The starting design is a nanobody directed at a DUF1330 domain-containing protein from Chloroflexota. All structures and binding effects described here come from computation, not measurement.

Target sequence: MSSLYELKYDELLAEFDRYVIEHPEFVSQVPDGALIVLVDNNDPEFSRHSLDISRRYHLHDDTPDRPVVYVDVGELAPARSRLIRPRVVSAPIQLAHV

Starting nanobody: QVQLQESGGGLVQAGGSLRLSCAGSGRILENANVAWFRQAPGKEREFVSSIGWSGGTAVYRDSVKGRFTIARDNAANAVYLQMNSLKPEDTAVYYCAALESPTGLLYWGQGTQVTVSS

The predicted pose of the binder on its target:
Amino acid sequence: MSSLYELKYDELLAEFDRYVIEHPEFVSQVPDGALIVLVDNNDPEFSRHSLDISRRYHLHDDTPDRPVVYVDVGELAPARSRLIRPRVVSAPIQLAHV
Amino acid sequence: QVQLQESGGGLVQAGGSLRLSCAGSGRILENANVAWFRQAPGKEREFVSSIGWSGGTAVYRDSVKGRFTIARDNAANAVYLQMNSLKPEDTAVYYCAALESPTGLLYWGQGTQVTVSS
């Protein structure tokens, strides 16, 4: 069962991946083999767990002296739904019946 | 161990073409944002082109737009940079970098030399 901190971390990972797609020059600052750990300086309790959460995604990684780069996520832009014209439908039928 | 390896560099006359390849171990490129950077001696490493991990979005620095094309081939676990209409100012060591999603691991290749003679 994921904790609320793991849920926040997963959301921030998705946002960071999208950020890097739009700003690929960002990774030029990051050394080879680095683990990027997201932190939120406005949320110290979350940030206290970030390294442990990130390491759990890499449990089989025993690389000695792997560099860790911390990225403060800063302030998030206001949330917007990406949905375009969602609709209520009847219960979906499994596609294998088609 | 080496996770990314560039190839395809070499010496070419201005106006010529080269295709660079970035090959990954296992399937690391399948879920990675991949970017090409280049660095000439004594200069900062600069962004060239990138492609998103879902294979869709390509980004180019302005000076290479229309001349360079980035493409992903997940079956080959590789990303390619097709470089056409090469100019002497394109001379550099070209590096690929991969940010593995969602894990946050970043890898750099060792680089491949591209030299464009006038």

Residues are numbered sequentially along each chain, not by an antibody scheme. The binder's CDR3 runs along a target strand, with Gly104 and Leu106 forming backbone hydrogen bonds to the target's Ile36, Gly33 and Ala34. Beside this pairing, the binder's Asn33, Phe37, Phe47, Ser50 and Leu99 rest on the target's helical stretch from Phe16 to Ser28, while its Trp108 meets the loop at Val30 and Asp32. Each variant is built on the best design so far, called the parent sequence, and compared with it.

We begin in CDR2 with Ser50Gly + Gly52Glu. Ser50 sits against the target's Pro24, and Gly52 only grazes its Ile21. The prediction for this variant is no real gain or loss, so the parent sequence stays. Gly50 gives up the proline contact, Glu52 reaches Ile21, and the binder's Ser101 loses a hydrogen bond to the target's Asp17. These changes may offset each other.

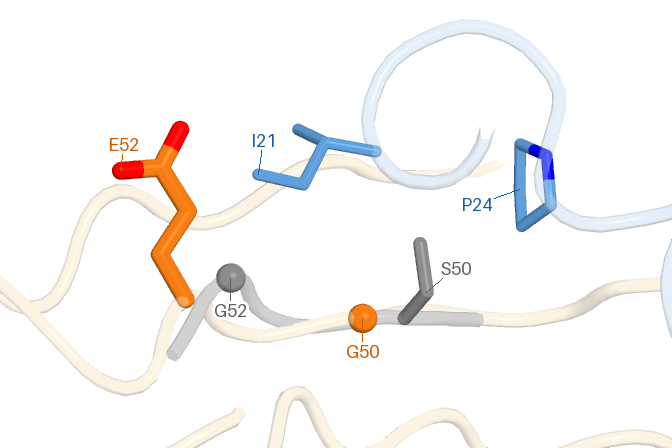
Gly52Glu and Ser50Gly beside the target's Ile21 and Pro24, with old side chains in gray, new ones in orange and target residues in blue. In every panel, a dashed line is a polar contact in that particular model; the description keeps to bonds found in a majority of the models.

Leu105Ile alters a CDR3 residue lying against the target's Leu35, His58 and Arg66. In the model this swap raises affinity, and it enters the parent sequence. Ile105 keeps all three contacts and adds the target's Gly33. Side chains that branch at the beta carbon favor an extended backbone, so isoleucine may suit the strand pairing while remaining just as hydrophobic.

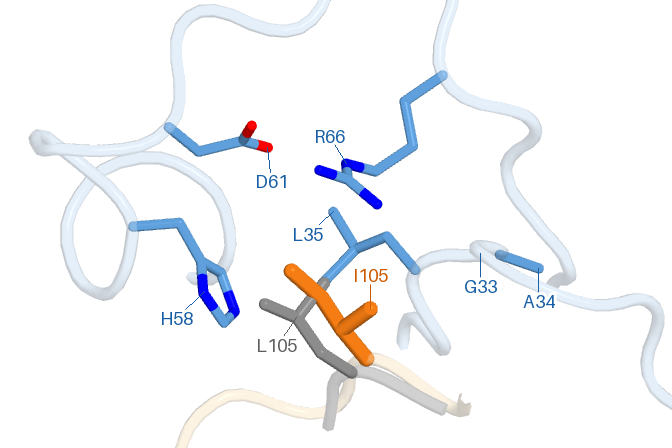
Leu105Ile among the target's Gly33, Ala34, Leu35, His58, Asp61 and Arg66.

Thr103Leu replaces a CDR3 residue that touches the target's His58 and shares a backbone hydrogen bond with it. The short version: likely no change in binding, and Thr103 stays. Leu103 leaves His58 for the target's Tyr57, while the binder's Ile105 loses Arg66. One set of contacts seems to be traded for another of similar worth.

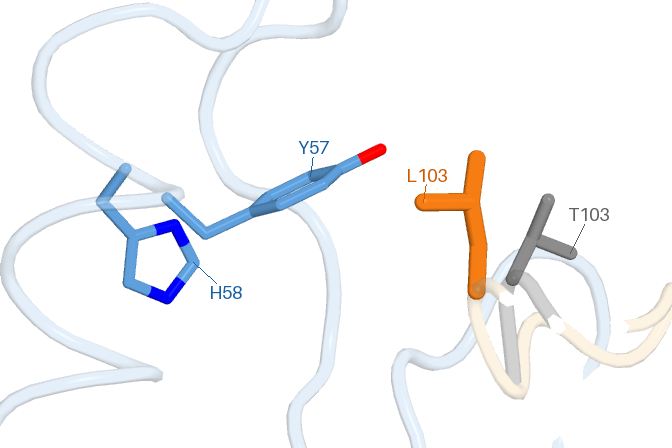
Thr103Leu next to the target's Tyr57 and His58.

Asn33Ile + Gly104Tyr spans two loops. Asn33 in CDR1 touches the target's Ile21, and Gly104 in CDR3 offers only its backbone pairing with Ile36. The pair is expected to strengthen the complex, and both swaps are carried forward. Ile33 covers the target's Val20 as well as Ile21. Tyr104 keeps the pairing, lies against Leu13, Phe16, Asp17 and Ile36, and hydrogen bonds to Asp17 and the Leu13 backbone. The binder's Trp53 also meets Asp17, though Ser101 loses its bond there. Both new side chains plausibly bury hydrophobic surface, but this variant cannot divide the credit.

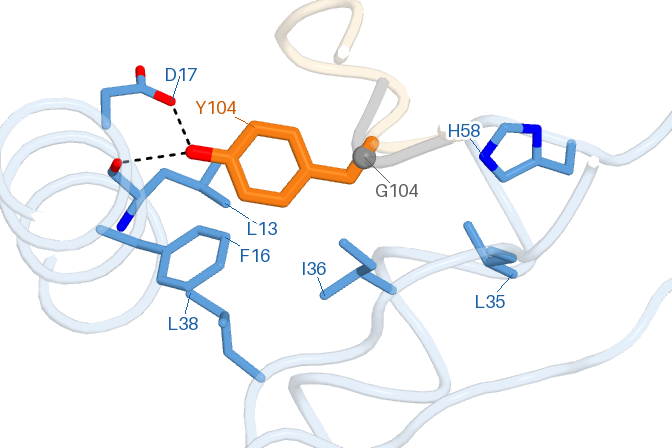
Gly104Tyr with the target's Leu13, Phe16, Asp17, Leu35, Ile36, Leu38 and His58.

Ile33Leu rearranges the side chain resting on the target's Val20 and Ile21. It leaves the binder's predicted hold tighter, so Leu33 joins the parent sequence. Leucine touches the same two residues, and the binder's Thr103 picks up the target's Tyr57. The contacts say little about the gain, though branching farther from the backbone may fit this helix surface more comfortably.

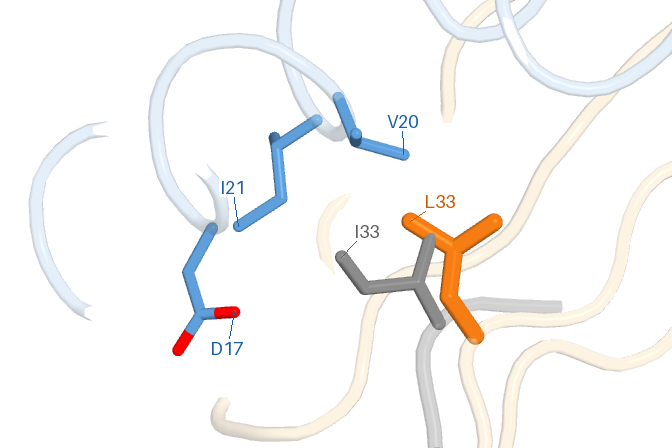
Ile33Leu near the target's Asp17, Val20 and Ile21.

Leu33Val shortens that same side chain over the target's Val20 and Ile21. Carrying it, the binder is predicted to bind worse than the parent sequence, which keeps leucine. Val33 reaches Val20 but no longer Ile21, and contacts elsewhere shift in both directions. Valine is probably too short to span the patch.

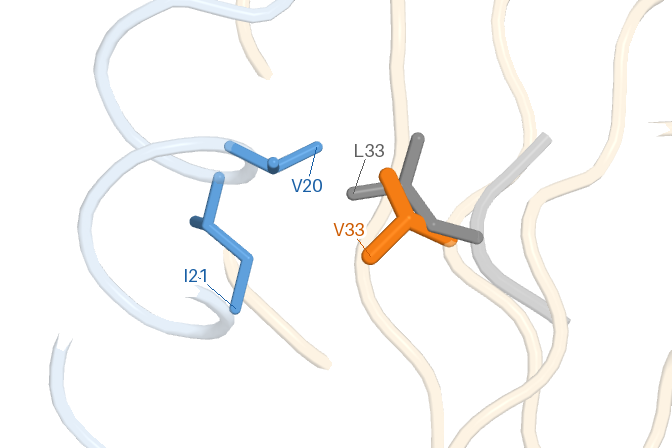
Leu33Val facing the target's Val20 and Ile21.

Leu106His changes a CDR3 residue whose side chain lies on the target's Val27 and Val30 and whose backbone pairs with Gly33 and Ala34. This variant is dropped, with far worse predicted binding. His106 retains all those contacts, while the binder's Phe47 loses the target's Glu25 and its Thr103 loses Tyr57. That hardly explains so large a fall. A rigid, polar ring may sit badly against the two valines even while touching them.

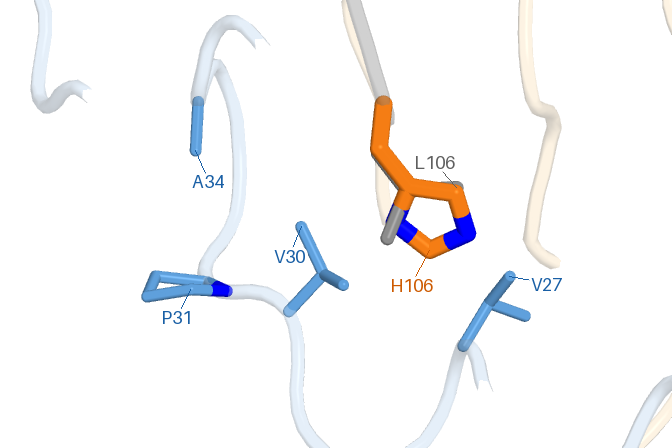
Leu106His with the target's Val27, Val30, Pro31 and Ala34.

In Leu33Gly + Tyr104Leu, the old Leu33 covers the target's Val20 and Ile21, while Tyr104 touches Leu13, Phe16 and Asp17 and hydrogen bonds to Asp17. Together the swaps lower computed affinity, and neither is kept. Gly33 makes no lasting contact. Leu104 preserves the backbone pairing and meets the target's Leu13, Phe16, Ile36 and Leu38, but cannot make the bond to Asp17. Either loss could be responsible.

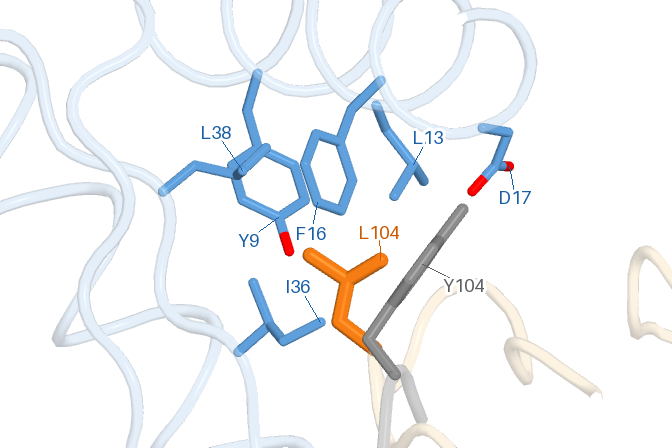
Tyr104Leu among the target's Tyr9, Leu13, Phe16, Asp17, Ile36 and Leu38.

Tyr104Ile changes only the tyrosine, with its contacts to the target's Leu13, Phe16 and Asp17. In short, binding is likely worse, and Tyr104 remains. Ile104 touches the same four hydrophobic residues as leucine did and likewise lacks the Asp17 bond, while the binder's Leu33 slips off the target's Val20. Hydrophobic contact alone appears not to replace a broad ring tipped with a hydroxyl.

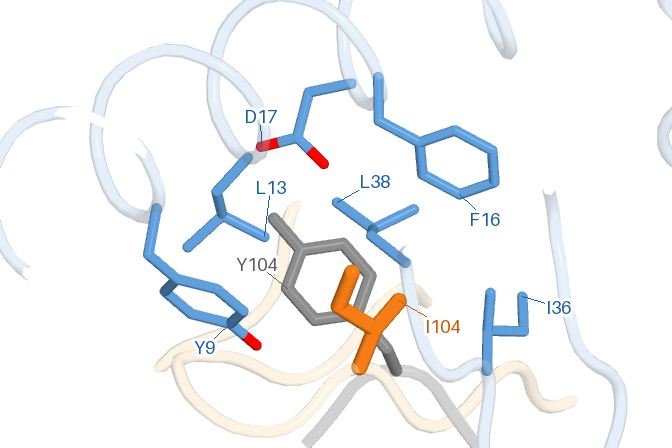
Tyr104Ile among the target's Tyr9, Leu13, Phe16, Asp17, Ile36 and Leu38.

Ile105Lys puts a positive charge where isoleucine contacts the target's Gly33, Leu35, His58 and Arg66. It is expected to weaken the complex greatly and is discarded. Lys105 forms a salt bridge with the target's Asp61, but loses Gly33 and Leu35 and brings its charge close to Arg66. Repulsion and lost hydrophobic packing probably outweigh the bridge. When judging a new charge, look at all of its neighbors.

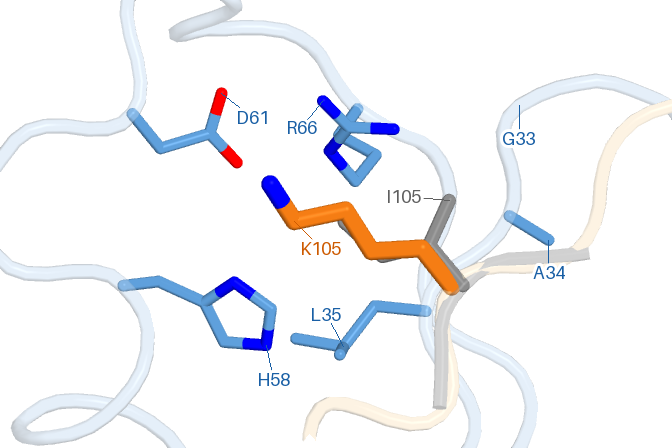
Ile105Lys with the target's Gly33, Ala34, Leu35, His58, Asp61 and Arg66.

Trp53Arg replaces a CDR2 ring that leans on the target's Asp17 and Ile21. The modelled hold is about as it was, so the parent sequence keeps Trp53. Arg53 forms a salt bridge with Asp17 and lets go of Ile21, with some shuffling of contacts along the helices. The charge pair seems roughly to repay the lost ring packing.

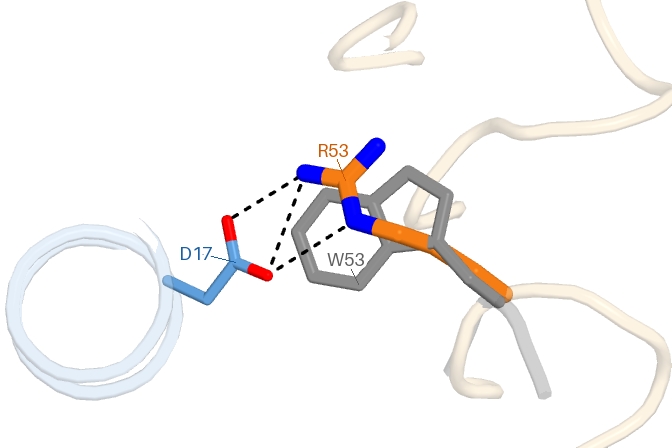
Trp53Arg near the target's Asp17, with the old binder laid onto the new pose.

Tyr107Thr trims a CDR3 residue that touches the target's Gly33. With it, the binder is predicted to bind much like the parent sequence, and the swap is not adopted. Thr107 merely brushes the target's Asp32 and Gly33, while the binder's Ser101 and Tyr104 each regain a hydrogen bond. The ring at 107 apparently contributes little.

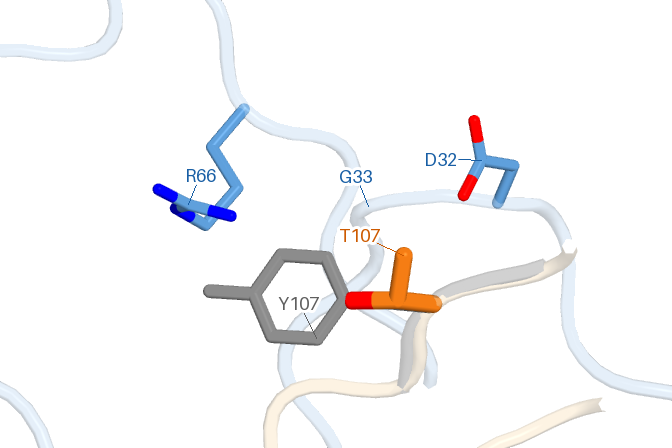
Tyr107Thr beside the target's Asp32, Gly33 and Arg66.

Leu33Gln + Thr103His + Tyr107Glu alters three sites, where the old residues contact the target's Val20 and Ile21, Tyr57 and His58, and Gly33, respectively. Predicted binding is far worse, and the variant is set aside. The model cannot place this binder reliably, so there are no new contacts to read. Glutamine may cover the hydrophobic patch poorly and glutamate may be repelled by the target's Asp32, but no single swap can be blamed.

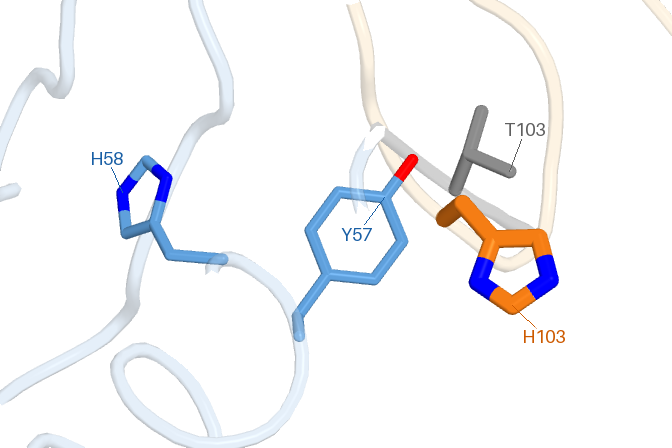
Thr103His with the target's Tyr57 and His58.

Leu33Ala leaves a methyl group where leucine spans the target's Val20 and Ile21. The swap lowers predicted affinity, so Leu33 stays. Ala33 has no persistent contact with the target, and the binder's Pro102 and Thr103 both lose the target's Tyr57. As with valine, the likely problem is too little reach.

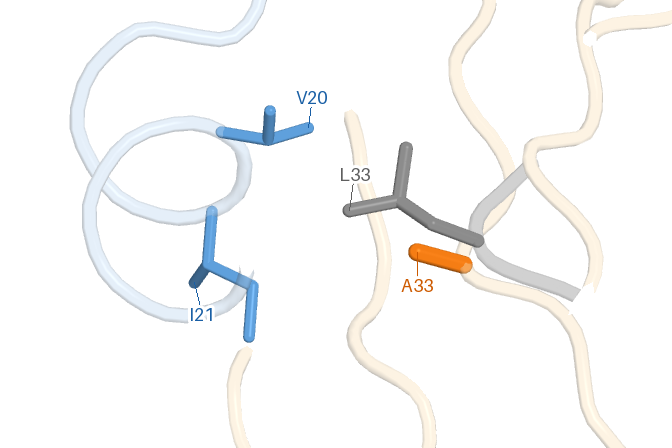
Leu33Ala facing the target's Val20 and Ile21.

Pro102Leu + Leu106Pro removes one CDR3 proline and introduces another. Pro102 touches the target's Tyr57, while Leu106 contacts Val27 and Val30 and pairs with Gly33 and Ala34. The likely result is much worse binding, and both swaps are left behind. No dependable bound structure emerges. Proline has no backbone NH to donate, so at 106 it would be expected to disrupt the pairing, though the swap at 102 may also contribute.

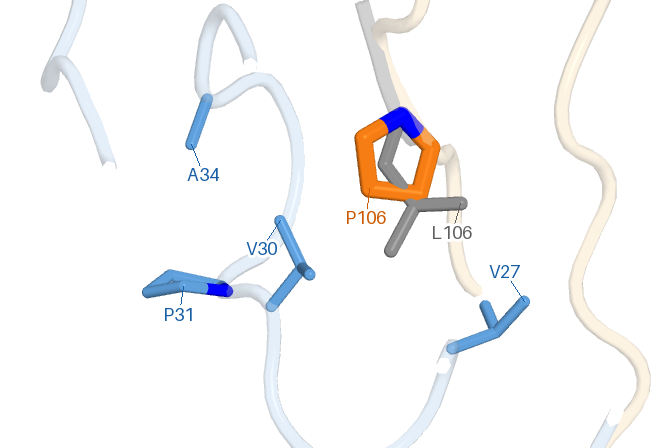
Leu106Pro with the target's Val27, Val30, Pro31 and Ala34.

In Trp53Arg + Tyr104Met + Leu106Tyr, the old tryptophan touches the target's Asp17 and Ile21, the tyrosine Leu13, Phe16 and Asp17, and the leucine Val27 and Val30. The combination is expected to weaken the complex severely and is not kept. Arg53 again forms a salt bridge with Asp17. Met104 meets the target's Tyr9, Leu13, Phe16, Ile36 and Leu38 without bonding to Asp17, and Tyr106 adds Ile36 to the two valines. Since Trp53Arg alone is about neutral, suspicion falls on the lost tyrosine at 104 and the bulky ring at 106. Touching more residues does not guarantee a better fit.

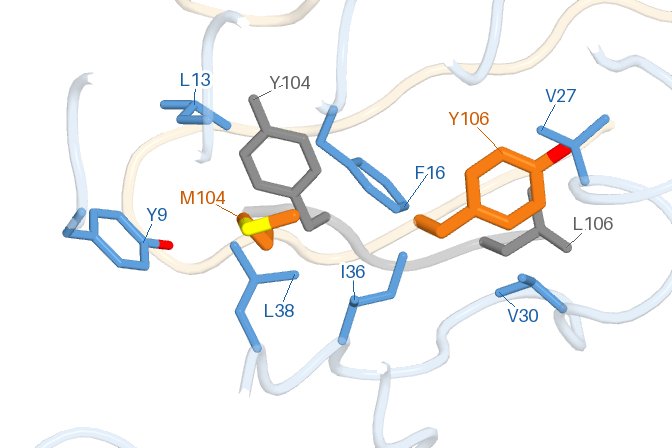
Tyr104Met and Leu106Tyr among the target's Tyr9, Leu13, Phe16, Val27, Val30, Ile36 and Leu38.

Glu100Asn + Pro102Val + Leu106Asn falls entirely within CDR3. Glu100 has no stable target contact, Pro102 touches the target's Tyr57, and Leu106 lies on its Val27 and Val30. The predicted hold becomes tighter, and all three swaps enter the parent sequence. Asn100 still makes no steady contact, and Val102 only grazes the target's His58. Asn106 keeps the strand pairing, touches Val30 and adds a hydrogen bond to that residue's backbone. The binder's Leu99 gains Phe16, Val27 and Ile36, although its Thr103 loses Tyr57 and its Ile105 loses His58. A compact amide at 106 may leave room for Leu99, and removing a negative charge may help near an acidic target, but none of the three swaps is tested alone.

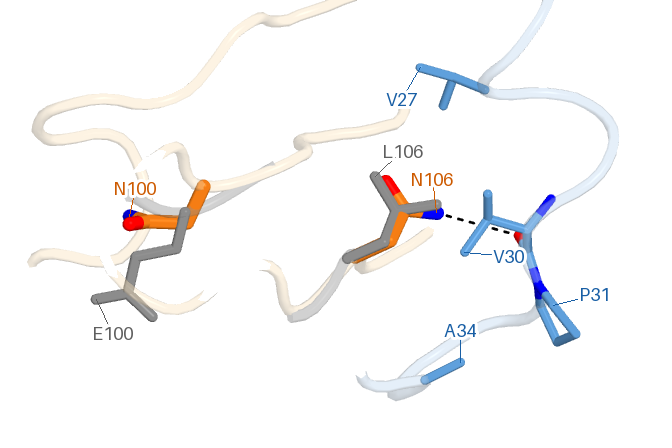
Leu106Asn and Glu100Asn, shown with the target's Val27, Val30, Pro31 and Ala34.

Gly52Asn adds a side chain at a CDR2 position that currently has no steady target contact. This binder is predicted to bind about as well as the parent sequence, so Gly52 stays. Asn52 reaches the target's Ile21, as glutamate did earlier, but a polar group touching that hydrophobic residue seems to be worth little.

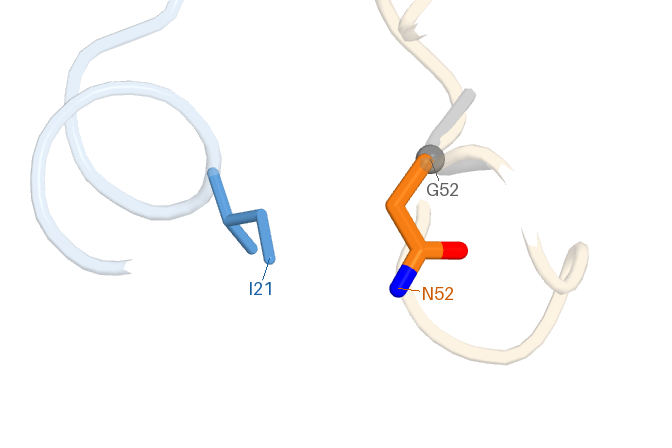
Gly52Asn beside the target's Ile21.

The best design overall carries Asn33Leu + Glu100Asn + Pro102Val + Gly104Tyr + Leu105Ile + Leu106Asn. It is predicted to bind far better than the starting nanobody, and its interface is modelled with confidence.

Final nanobody: QVQLQESGGGLVQAGGSLRLSCAGSGRILENALVAWFRQAPGKEREFVSSIGWSGGTAVYRDSVKGRFTIARDNAANAVYLQMNSLKPEDTAVYYCAALNSVTYINYWGQGTQVTVSS

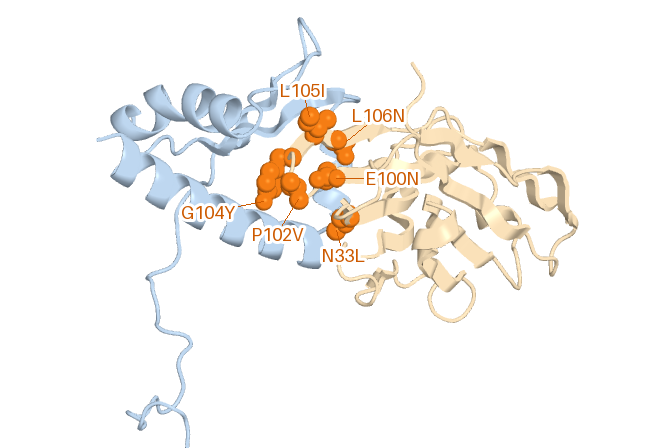
The final complex, with the target in pale blue, the binder in pale orange and side chains that differ from the start as orange spheres.

Against this target, the predictions favor a CDR3 that pairs backbone to backbone with Gly33, Ala34 and Ile36 and carries well-fitted side chains along that stretch. Binder position 104 does best with tyrosine, which packs against the target's Leu13 and Phe16 while hydrogen bonding to Asp17. Position 105 favors hydrophobic, beta-branched isoleucine over the target's Leu35. Position 106 accepts leucine or, alongside the swaps at 100 and 102, asparagine bonded to the target's Val30 backbone. In CDR1, position 33 favors leucine, long enough to cover the target's Val20 and Ile21. The binder's Phe37, Phe47, Leu99 and Trp108 complete the hydrophobic contact, though none of them is varied here.

The predictions argue against short side chains at binder position 33, aliphatic replacements for Tyr104, a positive charge at 105 beside the target's Arg66, and rings or proline at 106. Binder positions 52, 53, 103 and 107 tolerate the single swaps tried, but extra contacts or a salt bridge at these sites bring no clear predicted gain.